The starting design was a 68-residue minibinder with three helices, modelled against a cyclic nucleotide-binding protein from Beijerinckia.

Target sequence: MGLDETIDDLSLNPAFAGFDRAALRKLAQCAEARLFLPREILFRQGDPSHGSFLITTGSLQLSRGVGDAAMHAHVGRGTLVGTKALLMPIPRPVTATARETTSALFISRHVFQTILQNFPSGAAAMQEVLIQALRDMMQDFRMTTFRDAA

Starting design: MSGLSPDEKLDYHIEKIREIFLAHDELLRQFKKKAKSPRGPRALFQLTVAPDTGDYEEAQRVLRNYKD

The two are predicted to dock like this:
Amino acid sequence: MGLDETIDDLSLNPAFAGFDRAALRKLAQCAEARLFLPREILFRQGDPSHGSFLITTGSLQLSRGVGDAAMHAHVGRGTLVGTKALLMPIPRPVTATARETTSALFISRHVFQTILQNFPSGAAAMQEVLIQALRDMMQDFRMTTFRDAA
Amino acid sequence: MSGLSPDEKLDYHIEKIREIFLAHDELLRQFKKKAKSPRGPRALFQLTVAPDTGDYEEAQRVLRNYKD
Repeated sequence: MGLDETIDDLSLNPAFAGFDRAALRKLAQCAEARLFLPREILFRQGDPSHGSFLITTGSLQLSRGVGDAAMHAHVGRGTLVGTKALLMPIPRPVTATARETTSALFISRHVFQTILQNFPSGAAAMQEVLIQALRDMMQDFRMTTFRDAA
Repeated sequence: MSGLSPDEKLDYHIEKIREIFLAHDELLRQFKKKAKSPRGPRALFQLTVAPDTGDYEEAQRVLRNYKD
């Protein structure tokens, strides 16, 4: 995976859509390469979080729950897994498991803080995108009908 | 934002993003508490992964189509 391709993948993520290409280049350069073999677990639901993973090759299964009732989905190249963990130390909401040999870049919360300090317009842009998305989701949640809601 | 230094403006934006993430966590908690349909667990999963995948439109569609 070339550096320019990684920058392009990051730029397509909504959280980073307003970041300068120089900021994305620095982010890609400061990230740590990781390799996972098939069925290796990147993190488990409930684990403390220290950063996010950009998938550069391969694919992951994201899962939540246990046994036959577990919910899961597959994500591939260009997905940034754990976006919240870039800014806050929340427990992982899902388990991430490599479906095949997978390369990823680990972006620590510390690295991301440094990027925002050096490229502060990214924070304002990220806020605007996330506020709009959440407001839309909250509107839909308020319109959702639940049987026991009183 | 008028009157804030550059460092204070950055801190403001970061704190607002954290508030957004905490609001999303609260939405997930309330949905989990209120949803009774067999579709609830799948819906909760899609809402949960939206910030990771960036697919907020899927999360919205899930909520709009959800019925207890």

The binder's first helix ran along a largely hydrophobic helical surface, with its Phe21 against the target's Leu87, Met88 and Leu130 and its Phe31 against the target's Phe141 and Phe146. The second helix set Phe45 on the target's strands, while the third lay by the target's Met137 and Asp140. All structures and binding effects described here were computed, and none was measured.

Round 1 tried Ala23→Ser/Lys34→Val, and predicted binding was about the same. In the first helix, Ser23 picked up a contact with the target's Met138, while the short Val34 no longer rested on the target's Phe146. The gain and loss may have cancelled, or both may have been minor.

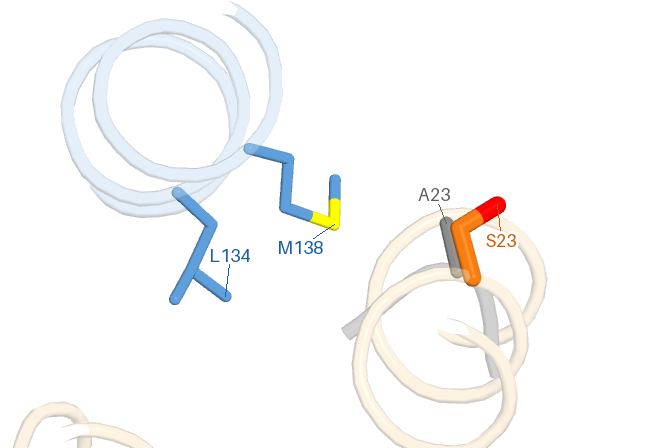
Ala23→Ser beside the target's Leu134 and Met138, with the old side chain gray, the new one orange and target residues blue. These views use one predicted model apiece and draw its polar contacts as dashes; the description keeps to bonds found in a majority of the models.

In round 2, Lys34→Arg/Gln60→Arg left the ranking essentially unchanged. Arg34 lay on the target's Phe146 as lysine had. On the third helix, Arg60 replaced a hydrogen bond with salt bridges to the target's Asp136 and Asp140. The charges matched, but such pairs must compete with water, which may explain the lack of benefit.

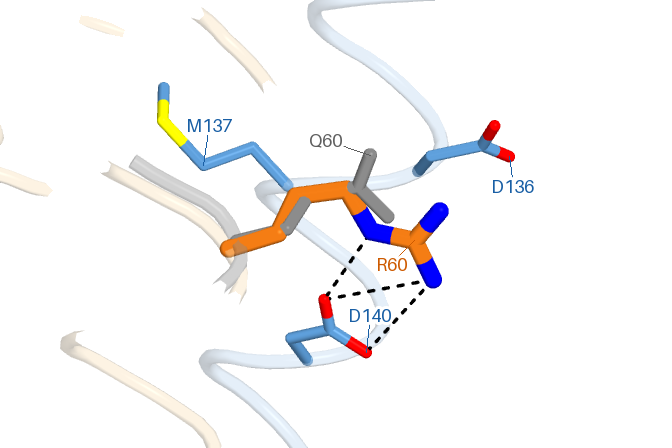
Gln60→Arg with the target's Asp136, Met137 and Asp140.

Round 3, Ile20→Ser/Tyr66→Phe, was neither favored nor disfavored by the calculation. Ser20 gave up most of isoleucine's packing against the target's Leu130, Ile131 and Leu134. Near the binder's end, Phe66 kept the target's Thr144 but lost its Phe146. The contacts do not explain why these losses were tolerated.

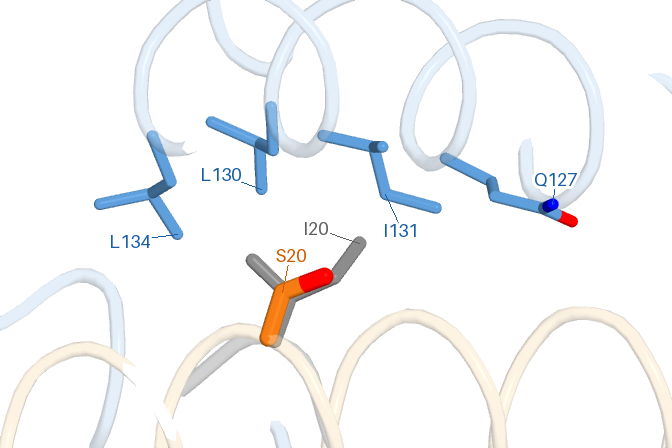
Ile20→Ser near the target's Leu130, Ile131 and Leu134.

With Ile14→Val/Leu63→Phe in round 4, predicted binding again held level. The smaller Val14 only grazed the target's Leu116. Phe63 stayed on the target's Phe141 but lost leucine's contacts with Met137, Asp140 and Thr144, so the larger ring brought no extra coverage.

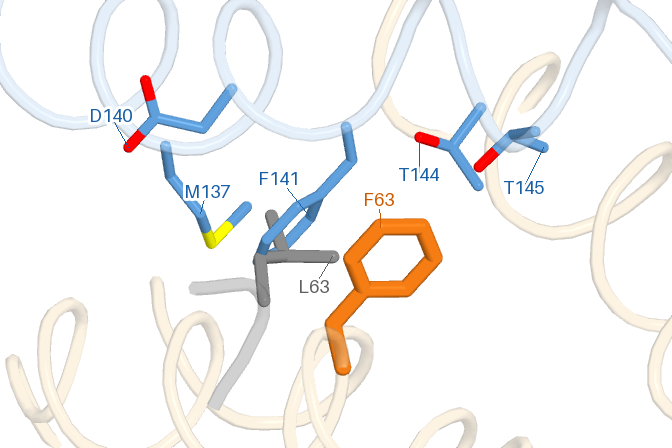
Leu63→Phe among the target's Met137, Asp140, Phe141 and Thr144.

Round 5 introduced Leu27→Met/Thr48→Ile, which was predicted to strengthen binding. Met27 touched the same target residues as leucine, Met137, Met138 and Phe141, and its flexible chain may have fitted them more closely. On the second helix, Ile48 kept the target's Pro93 and also reached its Arg64, with a nonpolar group in place of threonine's hydroxyl. Either edit could have been responsible, and both were carried forward in the best design so far.

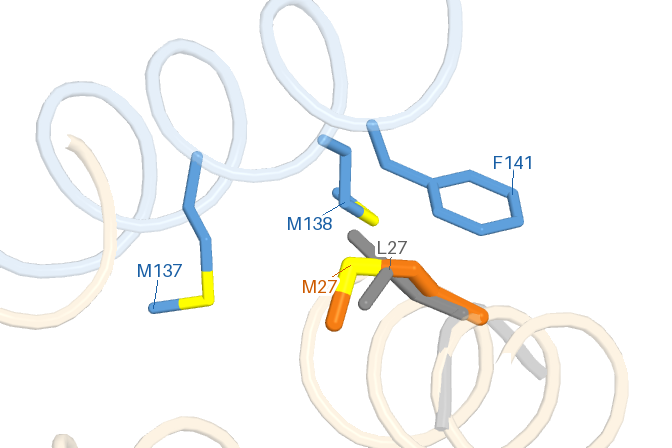
Leu27→Met against the target's Met137, Met138 and Phe141.

In round 6, His24→Phe/Phe31→Leu ranked lower than the best design so far. Phe24 packed on the target's Leu134, Met137 and Met138, but could not make histidine's hydrogen bond to its Lys84. Leu31 kept the target's Phe141 and lost Phe146. Either the missing polar bond or the missing aromatic ring could account for the decline.

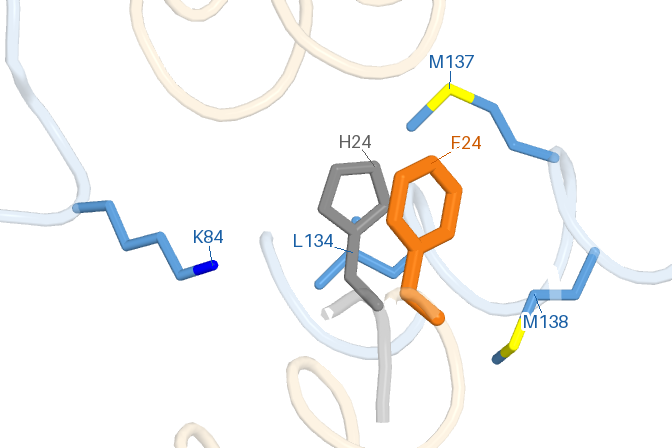
His24→Phe with the target's Lys84, Leu134, Met137 and Met138.

Asp25→Glu/Asp52→Ala, in round 7, made no clear difference to predicted binding. Glu25 preserved the salt bridge to the target's Lys84 and also touched its Ile90. Ala52, late in the second helix, lost aspartate's hydrogen bonds to the target backbone around Gly82, suggesting that these were dispensable or offset.

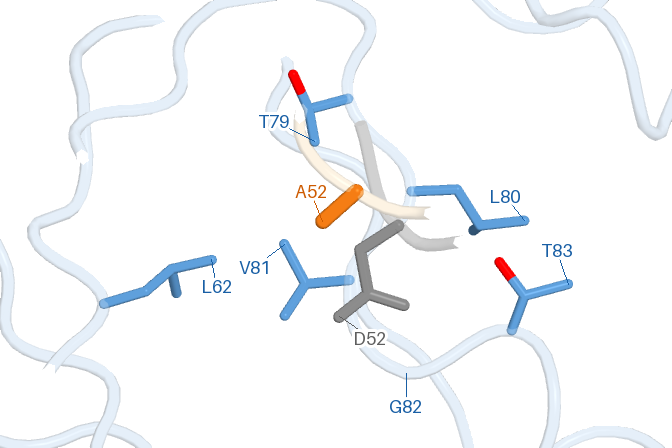
Asp52→Ala near the target's Val81, Gly82 and Thr83.

Round 8 tested Phe21→Asp/Phe45→Val, and predicted binding was far weaker. Asp21 formed a salt bridge with the target's Lys84 but abandoned Leu87, Met88, Leu130 and Leu134, a nonpolar patch ill suited to a charge. Val45 covered only the target's Met71 and His72, where phenylalanine had also spanned the strand from Leu62 to Arg64. Both losses were plausible causes.

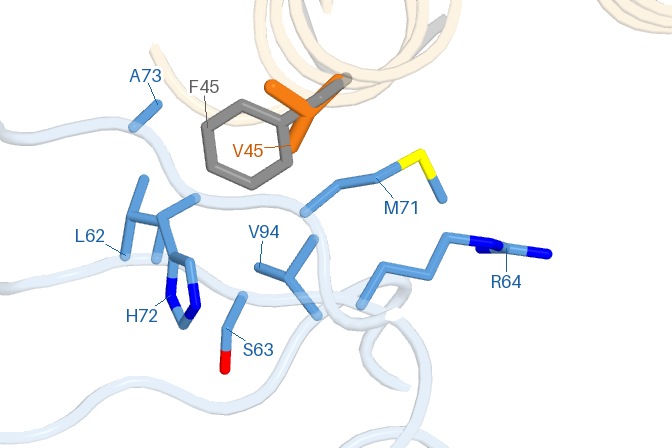
Phe45→Val by the target's Leu62, Ser63, Arg64, Met71, His72 and Ala73.

In round 9, Arg42→Tyr/Gln60→Leu ranked about level with the best design so far. Tyr42, on the second helix, stayed against the target's Met71 without arginine's hydrogen bond to the His72 backbone. Leu60 likewise kept glutamine's packing but not its hydrogen bond to the target's Asp140. Neither bond appeared essential.

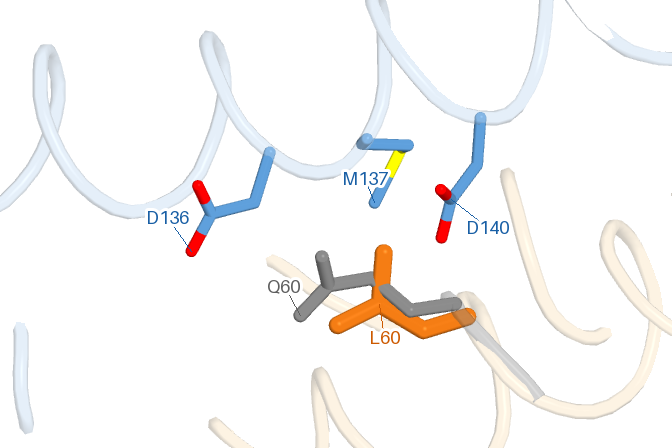
Gln60→Leu beside the target's Asp136, Met137 and Asp140.

The calculation disfavored round 10's Met27→Ile/Gln60→Ile. Both new side chains lost the target's Met137, and Ile60 also lost its Asp140. Isoleucine branches next to the backbone and may have lacked the reach of methionine or leucine at position 27, or of glutamine, arginine or leucine at position 60.

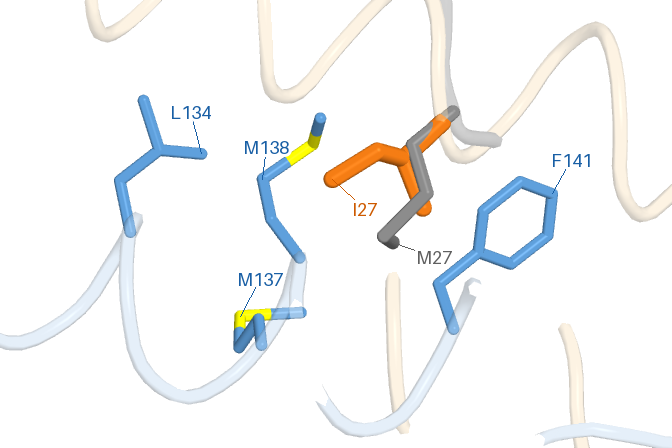
Met27→Ile with the target's Met137, Met138 and Phe141.

Round 11 paired Leu28→Phe/Tyr66→Phe and ranked far lower. Leu28, on the first helix, had only brushed the target's Lys84, whereas Phe28 pressed on its Arg64. Phe66 retained tyrosine's contacts and had been tolerated in round 3, albeit alongside other residues. Suspicion therefore fell on the bulk of Phe28, although the contacts alone did not explain so large a drop.

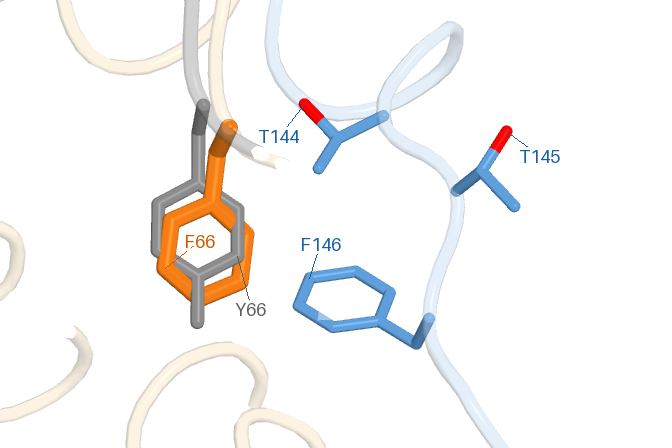
Tyr66→Phe by the target's Thr144, Thr145 and Phe146.

In round 12, Leu10→Val/Tyr66→His was predicted to weaken binding. Val10, early in the first helix, still met the target's Leu116, Gln117 and Pro120. The smaller, more polar His66 left the target's Phe146, and the binder's neighboring Leu63 lost its backbone hydrogen bond to the target's Thr144. Since round 3 had lost the Phe146 contact without penalty, a broader loosening of the third helix seemed the likelier cause.

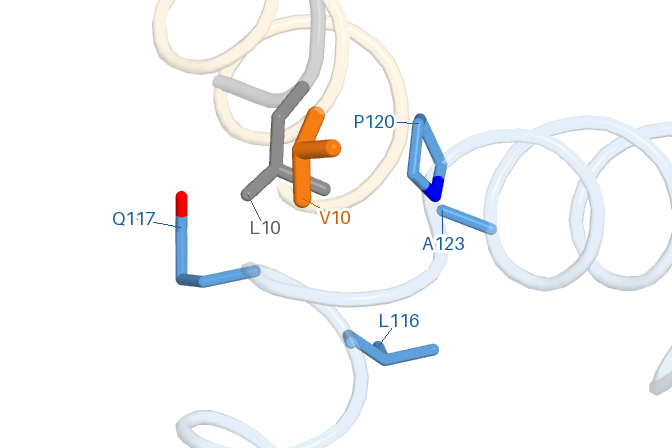
Leu10→Val against the target's Leu116, Gln117 and Pro120.

Phe31→Lys/Tyr56→Phe, in round 13, gave much weaker predicted binding. On the third helix, Phe56 kept tyrosine's contacts with the target's Ala133, Leu134 and Met137 and added Leu130. Lys31 lost the target's Phe146 and put a charged side chain against its Phe141, making it the more probable source of the drop.

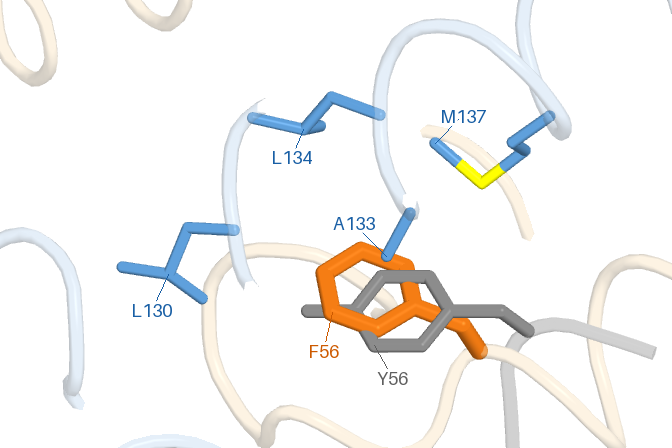
Tyr56→Phe with the target's Leu130, Ala133, Leu134 and Met137.

Round 14 brought Lys16→Gln/Pro51→Val, and predicted binding was stronger. Gln16 rested on the target's Gln127 as lysine had. Val51 lost proline's backbone hydrogen bond to the target's Thr83 and made little contact itself, but the adjacent binder Asp52 gained a backbone-to-backbone bond with the target's Gly82. Removing the rigid proline may have let this stretch settle, though the edits were not tested separately. Both were kept in the new best design so far.

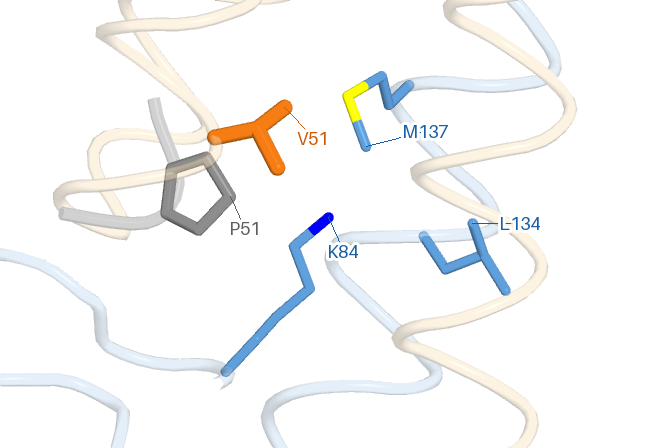
Pro51→Val near the target's Lys84, Leu134 and Met137.

In round 15, Phe31→Gln/Lys67→Arg was strongly disfavored by the calculation. Arg67, late in the third helix, traded the target's Thr145 for a salt bridge with its Asp140, and the binder shifted position. Gln31 lost the target's Phe146, as Leu31 and Lys31 had. That recurring pattern suggested that the target's paired phenylalanines preferred an aromatic partner.

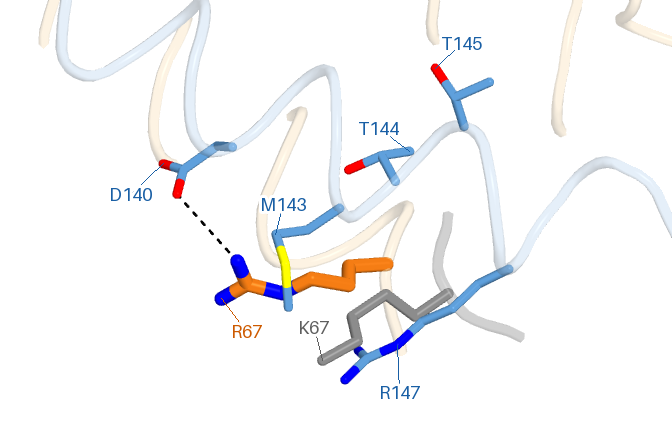
Lys67→Arg with the target's Asp140, Thr144 and Thr145.

Round 16, Asp52→Gln/Arg64→Tyr, left predicted binding roughly where it was. Gln52 kept the backbone pairing with the target's Gly82 and Thr83 and packed on its Val81, Pro93 and Val94. The binder's Tyr64 lost arginine's salt bridge to the target's Asp140 and found no lasting partner, again suggesting that charge pairing there mattered little.

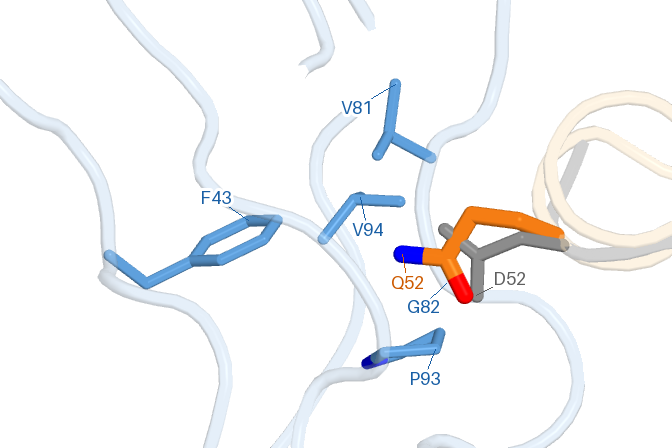
Asp52→Gln by the target's Val81, Gly82, Pro93 and Val94.

In round 17, Phe45→Ile/Val49→Ile ranked far below the best design so far. Phenylalanine had lain across the target's Ser63, Arg64, Met71, His72 and Ala73, with Val49 lightly touching its Leu62 and Val94. Neither isoleucine held any contact. Together with round 8, this suggested that a branched aliphatic side chain could not replace the broad, flat ring at position 45.

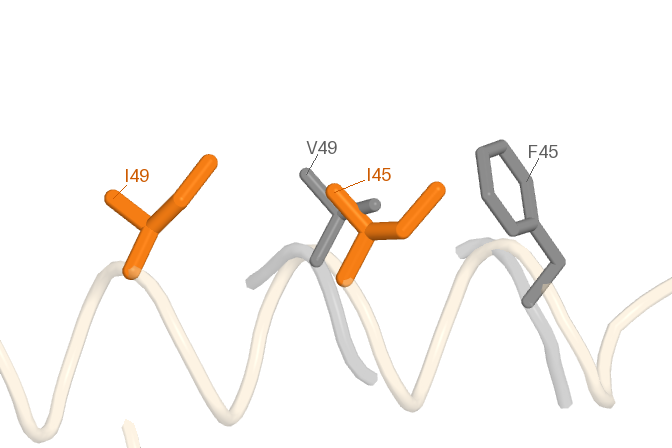
Phe45→Ile/Val49→Ile, with the old binder laid onto the new pose and no target residue close enough to be drawn.

The best design overall came from round 14 and carried Lys16→Gln/Leu27→Met/Thr48→Ile/Pro51→Val. It ranked far higher than the start, and its interface was predicted with confidence.

Final design: MSGLSPDEKLDYHIEQIREIFLAHDEMLRQFKKKAKSPRGPRALFQLIVAVDTGDYEEAQRVLRNYKD

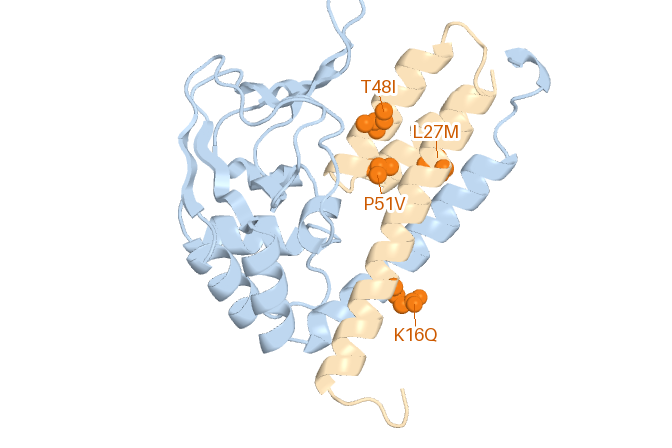
The whole final complex, with the target pale blue, the binder pale orange and the side chains that differ from the start as orange spheres.

The predictions favor a binder that covers this target's hydrophobic helical surface and neighboring strands with well-fitted nonpolar side chains. Aromatic rings appear to carry the interface: Phe21 on the target's Leu87, Met88 and Leu130, Phe31 on its Phe141 and Phe146, and Phe45 across its strands, though each was only ever changed alongside another edit. The calculation also favors flexible Met27 by the target's Met137 together with nonpolar Ile48 by its Pro93, and Gln16 together with Val51, next to the backbone pairing at the target's Gly82 and Thr83.

Binder positions 34, 42, 52 and 64 seem permissive, and extra salt bridges to the target's Asp136 and Asp140 brought no predicted gain. The predictions argue chiefly against shrinking the three phenylalanines or making them polar. More tentatively, they disfavor a bulky ring at 28, isoleucine at 27 or 60, histidine at 66, and removing the polar side chain at 24 that can reach the target's Lys84.